# Nanobody swaps against a DUF424 family protein

The target is a DUF424 family protein from a Candidatus Woesearchaeota archaeon.

Target sequence: MNIKIHKTKFSTTVALCDSNLIGKILKDKNPEIKLSERFYKGEDLSEEKVIAILKGANSTNIVGEKSIRIALKAGVIDKENIRKIKGVPFAISIAL

Starting nanobody (VHH), numbered sequentially along the chain: EVQLVESGGGLVQAGGSLRLSCVASGITLSEYALAWYRQPPGNERDWVATIFHSIPFYADSVKGRFTVSRDNAKNTLYLQMNSLEPEDTATYYCWDQLHGIWGQGTLVTVSS

The two are predicted to dock like this:
């Protein structure tokens, strides 16, 4: 599982993506979706460290079945926030 | 400086339409999640729509009535709102995930 922390002076966004999905293009007949390394490729960390980092984030971008399972366990997303792109689950959250 | 500026809000009768714009400066609105949220008077900010790359997603309450889109050449996110209802009355905010920033909001009032 790959976790990347995007920190600005305004907020912290955590991108969490299944490692096997990074760099893949999710394409149908419509414009392609690239799970870019620039946004998703960070560190491969333990589940415990990932949960801790997720809980401290101002927003999250979560892609893949393993990543979604862990984000649910961390309590940073709800099941109703989960969407699918070409069968791949994803969720985007913000702490208001 | 990075900014998002919403516009296009106003007073409209139920059944009417409005198009909201969110213009970005200091950044390019290209590869990350962009969203519209709304805050009804006296309530919390609710999710309305997200566009991830070019694929839109909608809250159930607005599906079929609202369309989110973006024009990368104009660095602008749009929300086309049709068949407006009084329950759509809110301040509408755009949000850019990469930079973690919000716009200032634009007020939409739907009269019965």
């Amino acid at each position: 599982m790959n976790i990347k922390i995007h920190k600005t002076k305004f907020s912290t966004t955590v991108a969490l993506c299944d490692s096997n999905l990074i760099g893949k293009i999710l394409k149908d007949k419509n414009p392609e979706i690239k799970l870019s390394e620039r946004f998703y490729k960070g560190e491969d960390l333990s589940e415990e460290k990932v949960i801790a980092i997720l809980k401290g984030a101002n927003s999250t971008n979560i892609v893949g079945e393993k990543s979604i399972r862990i984000a649910l366990k961390a309590g940073v997303i709800d099941k109703e926030n989960i969407r699918k792109i070409k069968g791949v689950p994803f969720a985007i959250s913000i702490a208001l | 400086e990075v900014q998002l500026v919403e516009s296009g809000g106003g007073l409209v009768q139920a059944g009417g339409s409005l198009r909201l714009s969110c213009v970005a400066s200091g950044i390019t609105l290209s590869e990350y999640a962009l969203a519209w949220y709304r805050q009804p008077p006296g309530n919390e900010r609710d999710w309305v729509a997200t566009i991830f790359h070019s694929i839109p997603f909608y809250a159930d309450s607005v599906k079929g009535r609202f369309t989110v889109s973006r024009d990368n050449a104009k660095n602008t996110l749009y929300l086309q709102m049709n068949s407006l209802e009084p329950e759509d009355t809110a301040t509408y905010y755009c949000w850019d995930q990469l930079h973690g920033i919000w716009g200032q909001g634009t007020l939409v009032t739907v009269s019965s």

All structures and outcomes here are computed rather than measured, so real binding may differ.

## H99Y

With H99Y, the binder is predicted to bind about as strongly as the starting design. In CDR3, H99 hydrogen-bonds through its backbone to target T8, whereas tyrosine bonds to target R38. One polar contact seems to make up for the other, and the swap is not kept.

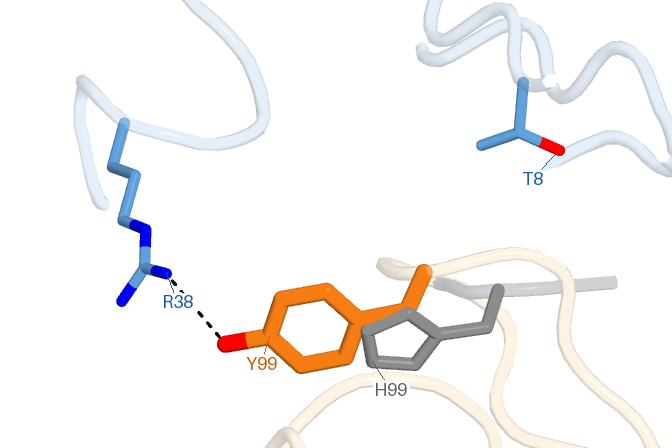
H99Y near target T8 and R38, with the old side chain in gray, the new one in orange and target residues in blue. Only one of the repeated predictions is pictured each time, with dashes for its possible hydrogen bonds; the text follows the consensus of the predictions, so the two can differ.

## I101N

Making I101N would probably leave predicted binding much as it is. The CDR3 isoleucine rests against target F10, while asparagine finds no lasting partner. That hydrophobic contact therefore appears to add little, and the starting design stays in place.

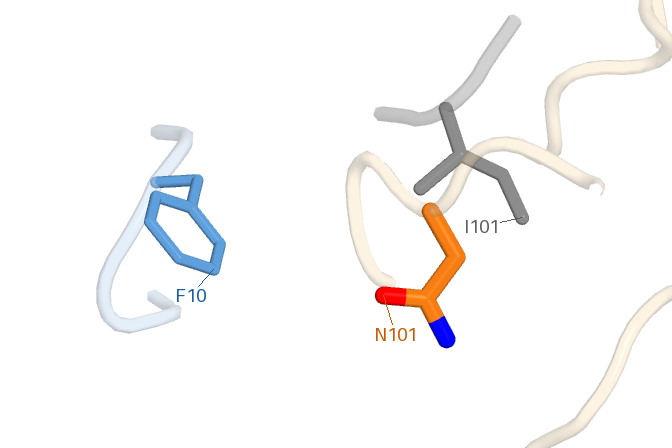
I101N beside target F10.

## Y32R+Q97G

The Y32R+Q97G mutant is expected to bind far more weakly than the starting design. Before the swaps, Y32 in CDR1 lies against target F39, and Q97 in CDR3 hydrogen-bonds to target T13, N61 and the backbone of T60. The mutant cannot be placed reliably on the target. Losing either the aromatic ring or the glutamine's polar network could be responsible, and both swaps are dropped.

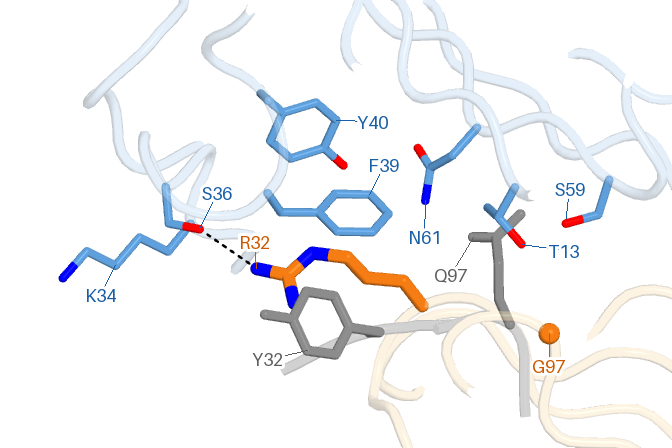
Y32R+Q97G among target residues including T13, F39 and N61.

## A33V

Provided A33V is present, the binder's modelled hold on the target tightens. This CDR1 position touches target I92 both before and after the swap. Valine's extra methyl groups plausibly fill the space against that hydrophobic side chain more fully. A33V is carried forward in the best design so far.

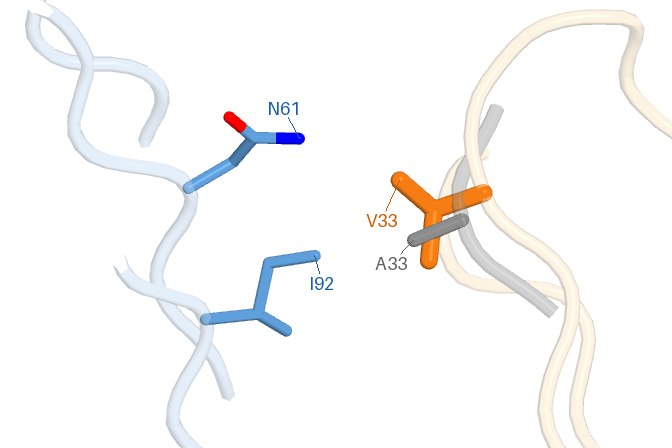
A33V with target N61 and I92.

## H53Y

If the best design so far takes on H53Y, it is predicted to bind about equally well. The CDR2 histidine contacts target I33. Tyrosine also reaches target E32 and K34 and hydrogen-bonds to the K34 backbone. The wider footprint brings no clear benefit, so the swap is not adopted here.

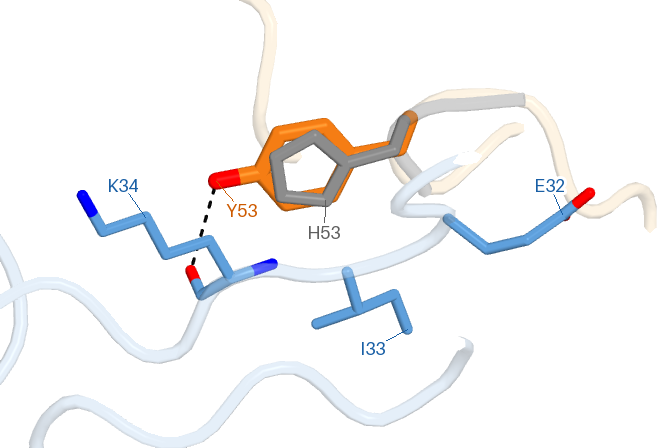
H53Y alongside target E32, I33 and K34.

## E31D

Were E31D made, computed binding would probably be unaffected. E31 in CDR1 forms a salt bridge with target R38, which the shorter aspartate does not maintain. The backbone bond from binder H99 to target T8 also disappears. Neither interaction seems essential, and the design keeps E31.

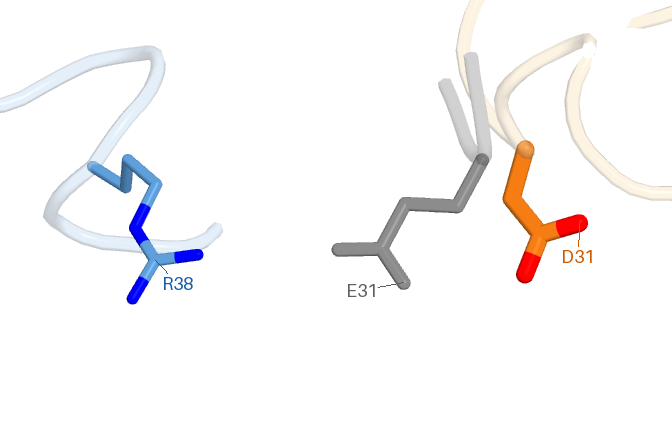
E31D near target R38.

## H53Y+F57D

The H53Y+F57D mutant is predicted to show stronger binding than the best design so far. In CDR2, F57 lies against target R83, I85 and F90. Aspartate keeps only R83 but forms a salt bridge with it. Binder Y53 stays on target I33 and bonds to the K34 backbone, while binder F52 loses contact with I33.

Since H53Y alone changes little, the new charge pair is the likelier source of the gain, though the swaps may cooperate. Both are carried forward.

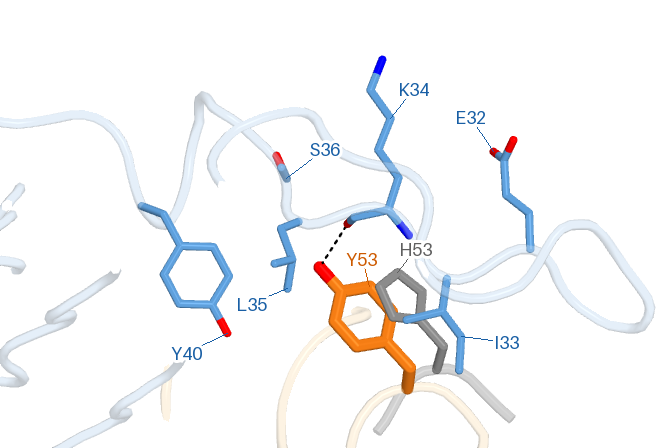
H53Y with target E32 through S36 and Y40.

## T50W

With T50W in place, the binder's grip is expected to loosen. T50 in CDR2 has no consistent target contact, whereas tryptophan reaches target R83, F90 and I92. Binder E31 gains target S36 and binder Y53 gains I85, but binder Y32, S54 and I55 stop packing against target S36, P31 and I33, respectively. The bulky ring may shift the loops out of a better fit, and T50 stays.

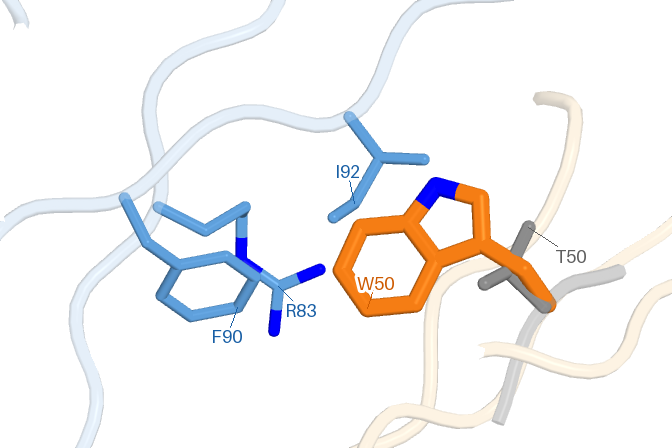
T50W with target R83, F90 and I92.

## Y32F

Edited by Y32F, the binder is predicted to bind less strongly. The CDR1 tyrosine sits against target S36 and F39 and hydrogen-bonds to S36, while phenylalanine only grazes target R38. The two differ by just a hydroxyl, which suggests that its hydrogen bond helps seat the whole ring. Y32 is retained.

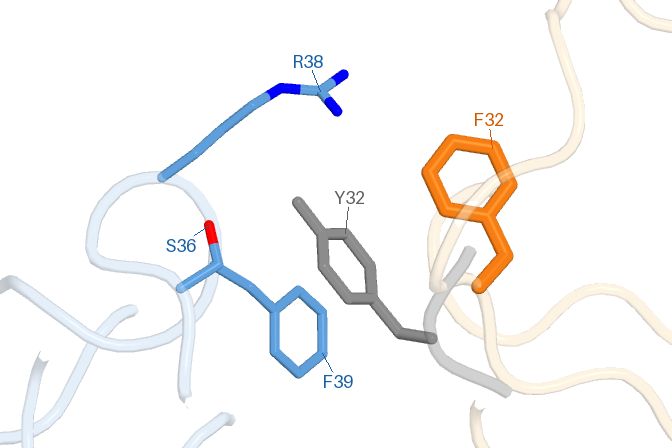
Y32F near target S36, R38 and F39.

## V33L+F52M

If V33L+F52M were made, predicted binding would be severely compromised. L33 in CDR1 still touches target I92, and CDR2 position 52 trades target F90 for I85. Binder W47, I55 and Q97 gain packing, but binder Y37 leaves target L96 and binder I55 leaves target I85. Leucine may be too large, or methionine may fit poorly, and this pair cannot separate the two. Neither is kept.

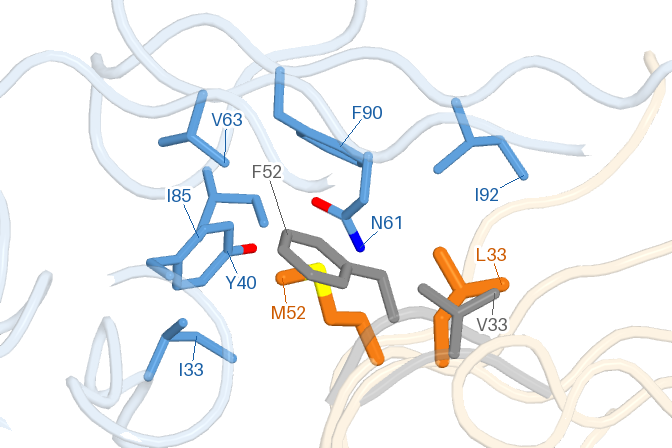
V33L+F52M among target residues including I85, F90 and I92.

## F52N

The F52N mutant is expected to bind more strongly than the best design so far. In CDR2, phenylalanine leans on target F90, while the smaller asparagine touches target I92. Binder Y32 now reaches target I33 and hydrogen-bonds to the backbones of K34 and S36, although it no longer packs against S36. Framework Y37 lets go of target I94 and L96.

Removing the large ring may give binder Y32 room to settle against the target's main chain, so the benefit could be largely indirect. F52N is carried forward.

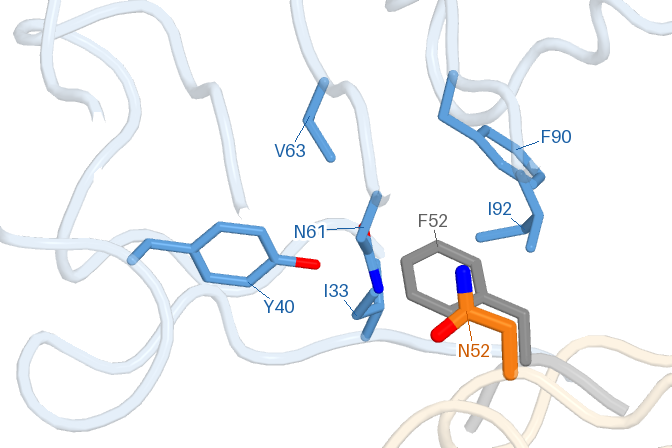
F52N with target residues including I33, F90 and I92.

## D57N+L98Q

Once D57N+L98Q is present, the modelled hold loosens sharply. Neutral N57 in CDR2 still touches target R83, but a hydrogen bond replaces the salt bridge. In CDR3, L98 contacts target H6 and F39, and the more polar glutamine keeps only F39. Lost charge and lost hydrophobic contact could both contribute, and neither swap is kept.

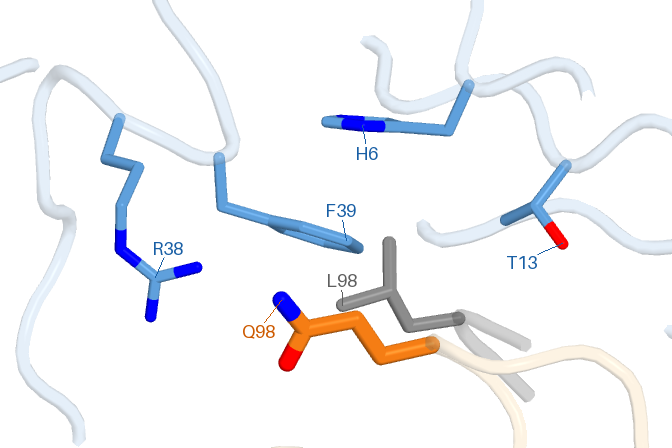
L98Q with target H6, T13, R38 and F39.

## D57G

If the binder carries D57G, it is predicted to bind much less strongly. Glycine has no side chain to pair with target R83, so this CDR2 position loses its salt bridge and scarcely meets the arginine. Framework Y37 regains target L96 without making up the loss. This single swap supports the value of the aspartate, though added flexibility may also matter. D57 stays.

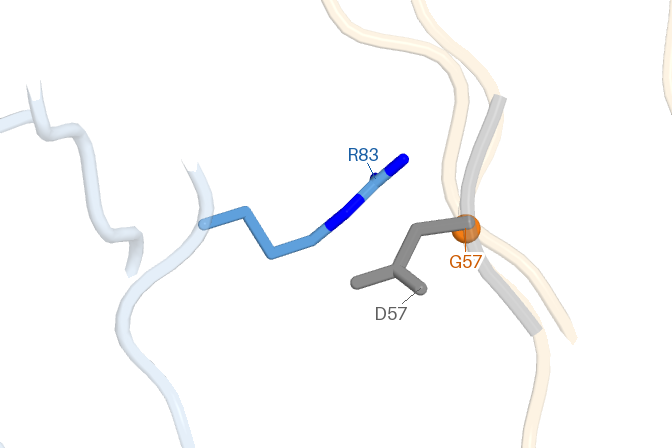
D57G beside target R83.

## Y32I

Introducing Y32I would probably do great harm to computed binding. Binder Y32 now nestles among target I33, K34, F39 and Y40, with hydrogen bonds to S36 and the K34 and S36 backbones. Isoleucine, lacking both ring and hydroxyl, retains only F39. Binder Y53 and S54 also lose contacts with target E32, and new packing by binder Y37 and N52 does not compensate. The swap is discarded.

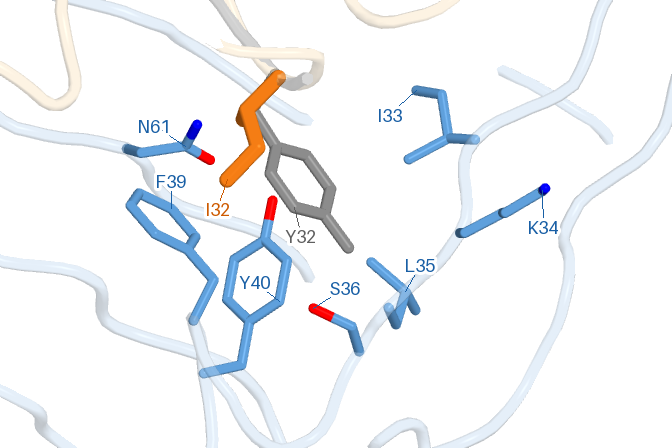
Y32I among target residues including I33, K34, S36, F39 and Y40.

## S54T

The S54T mutant is predicted to show weaker binding than the best design so far. Threonine preserves this CDR2 position's hydrogen bonds to the backbone of target E32 and adds packing there, while framework Y37 gains target I94 and L96. However, binder Y32 loses target I33 and its bonds to the K34 and S36 backbones. The added methyl may nudge the binder enough to unseat that tyrosine. S54 remains.

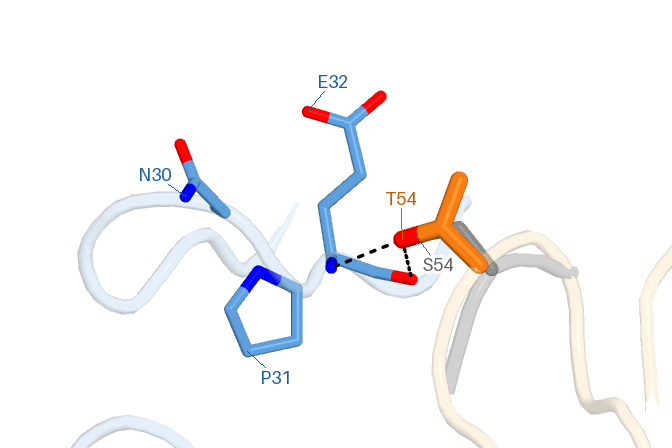
S54T next to target N30, P31 and E32.

## G100I

With G100I present, the binder's hold is expected to slacken greatly. G100 in CDR3 only brushes target F10 and S11, and the mutant has no dependable bound arrangement, so contacts do not explain the result. The loop may need glycine's small size or its backbone freedom. The swap is not kept.

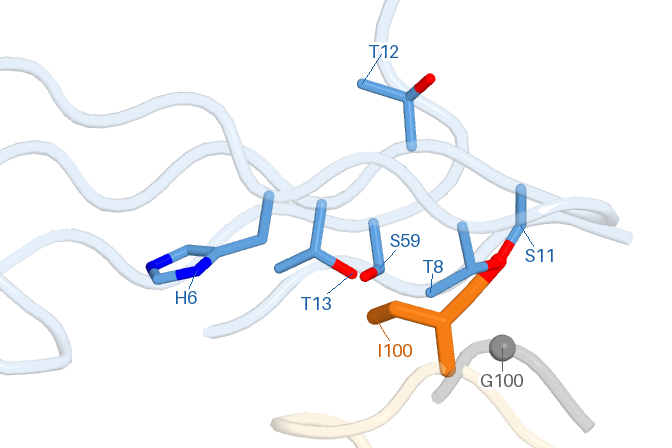
G100I with target residues including T8, S11 and T13.

## Y32L

Given Y32L, the binder is predicted to bind far less strongly. Leucine maintains none of the CDR1 tyrosine's packing or hydrogen bonds, and binder Y53 comes away from target E32. Binder Y37 and N52 gain the same contacts as with Y32I. Hydrophobic bulk alone appears insufficient at this partly polar site, so Y32 stays.

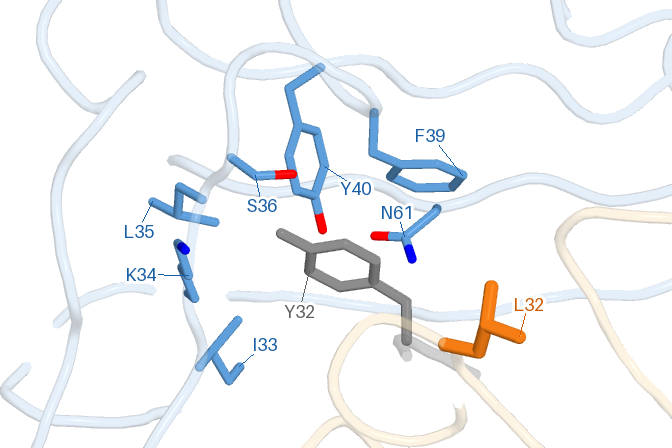
Y32L among target residues including K34, S36, F39 and Y40.

## Y53R

If Y53R were made, predicted binding would suffer badly. Y53 in CDR2 lies along target E32, I33 and K34, while the arginine mutant's placement is too uncertain to read. Histidine and tyrosine both serve here, which suggests that a flat ring suits this stretch. A positive charge near target K34 may also be unfavorable. Y53 is retained.

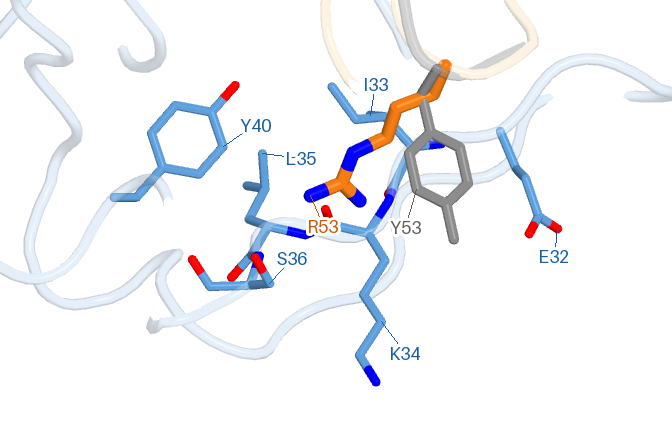
Y53R, laid onto the earlier design's pose, with target E32 through S36 and Y40.

## N52F+D57Y

The N52F+D57Y mutant is expected to bind more weakly than the best design so far. In CDR2, position 52 moves from target I92 to I85 and F90. Y57 gives up the salt bridge, instead lying against target R83, K84 and F90 and bonding to the K84 backbone. Binder Y32 loses the contacts it gains with F52N, while binder Y37 and W47 add packing. Reversing F52N could explain the decline by itself, so the effect of D57Y is unresolved. Neither swap is kept.

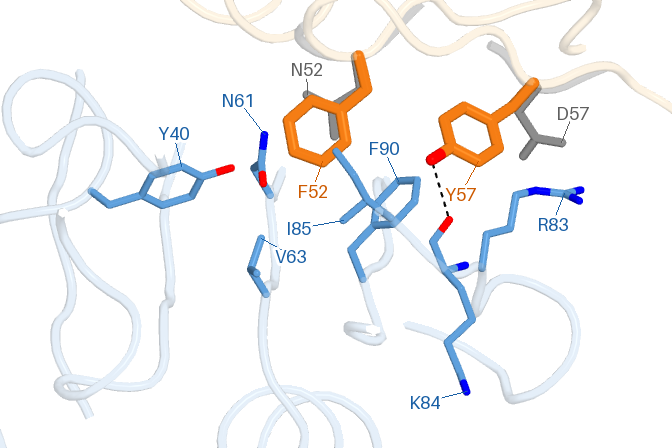
N52F+D57Y with target residues including R83, K84, I85 and F90.

## A33V+F52N+H53Y+F57D

The best design overall carries A33V+F52N+H53Y+F57D. It is predicted to bind far better than the starting nanobody, and its interface is modelled with confidence.

Final sequence: EVQLVESGGGLVQAGGSLRLSCVASGITLSEYVLAWYRQPPGNERDWVATINYSIPDYADSVKGRFTVSRDNAKNTLYLQMNSLEPEDTATYYCWDQLHGIWGQGTLVTVSS

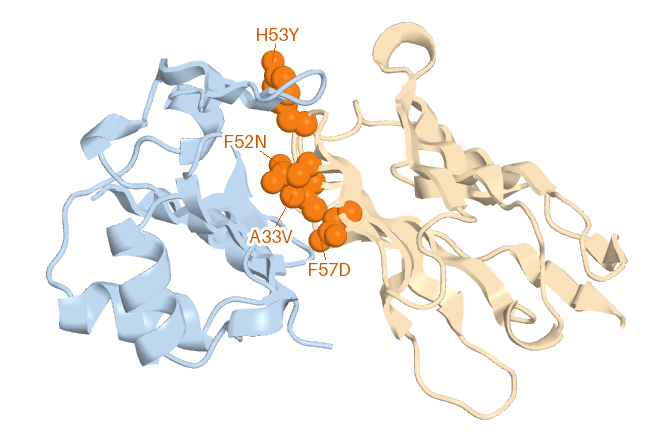
The whole final complex, with the target in pale blue, the binder in pale orange and side chains that differ from the start as orange spheres.

## What this target wants from a binder

In CDR1, the predictions favor tyrosine at binder position 32. It combines packing against target I33, K34, F39 and Y40 with hydrogen bonds around K34 and S36, and phenylalanine, isoleucine and leucine all fall short. At binder position 33, valine suits target I92 better than alanine.

In CDR2, they favor aspartate at 57 to pair with target R83, and asparagine over phenylalanine at 52, apparently because it lets binder Y32 settle. Position 53 accepts a histidine or tyrosine ring, and serine is preferred to threonine at 54, against the backbone of target E32. Binder I55, never varied, spans target P31 through I33, I85 and F90.

In CDR3, Q97 hydrogen-bonds to target T13 and S59 through N61, and binder L98 covers target H6 and F39. Both are changed only in pairs, so their individual worth is uncertain. Binder W95 and framework W102 meet target I94 and are untested. Binder positions 31, 99 and 101 tolerate the swaps tried.

The predictions argue against tryptophan at binder position 50, arginine at 53, glycine at 57 and isoleucine in place of G100. They also warn against adding local packing at the expense of binder Y32's fit, since a mutant can gain contacts at the swapped position and still be predicted to bind more weakly.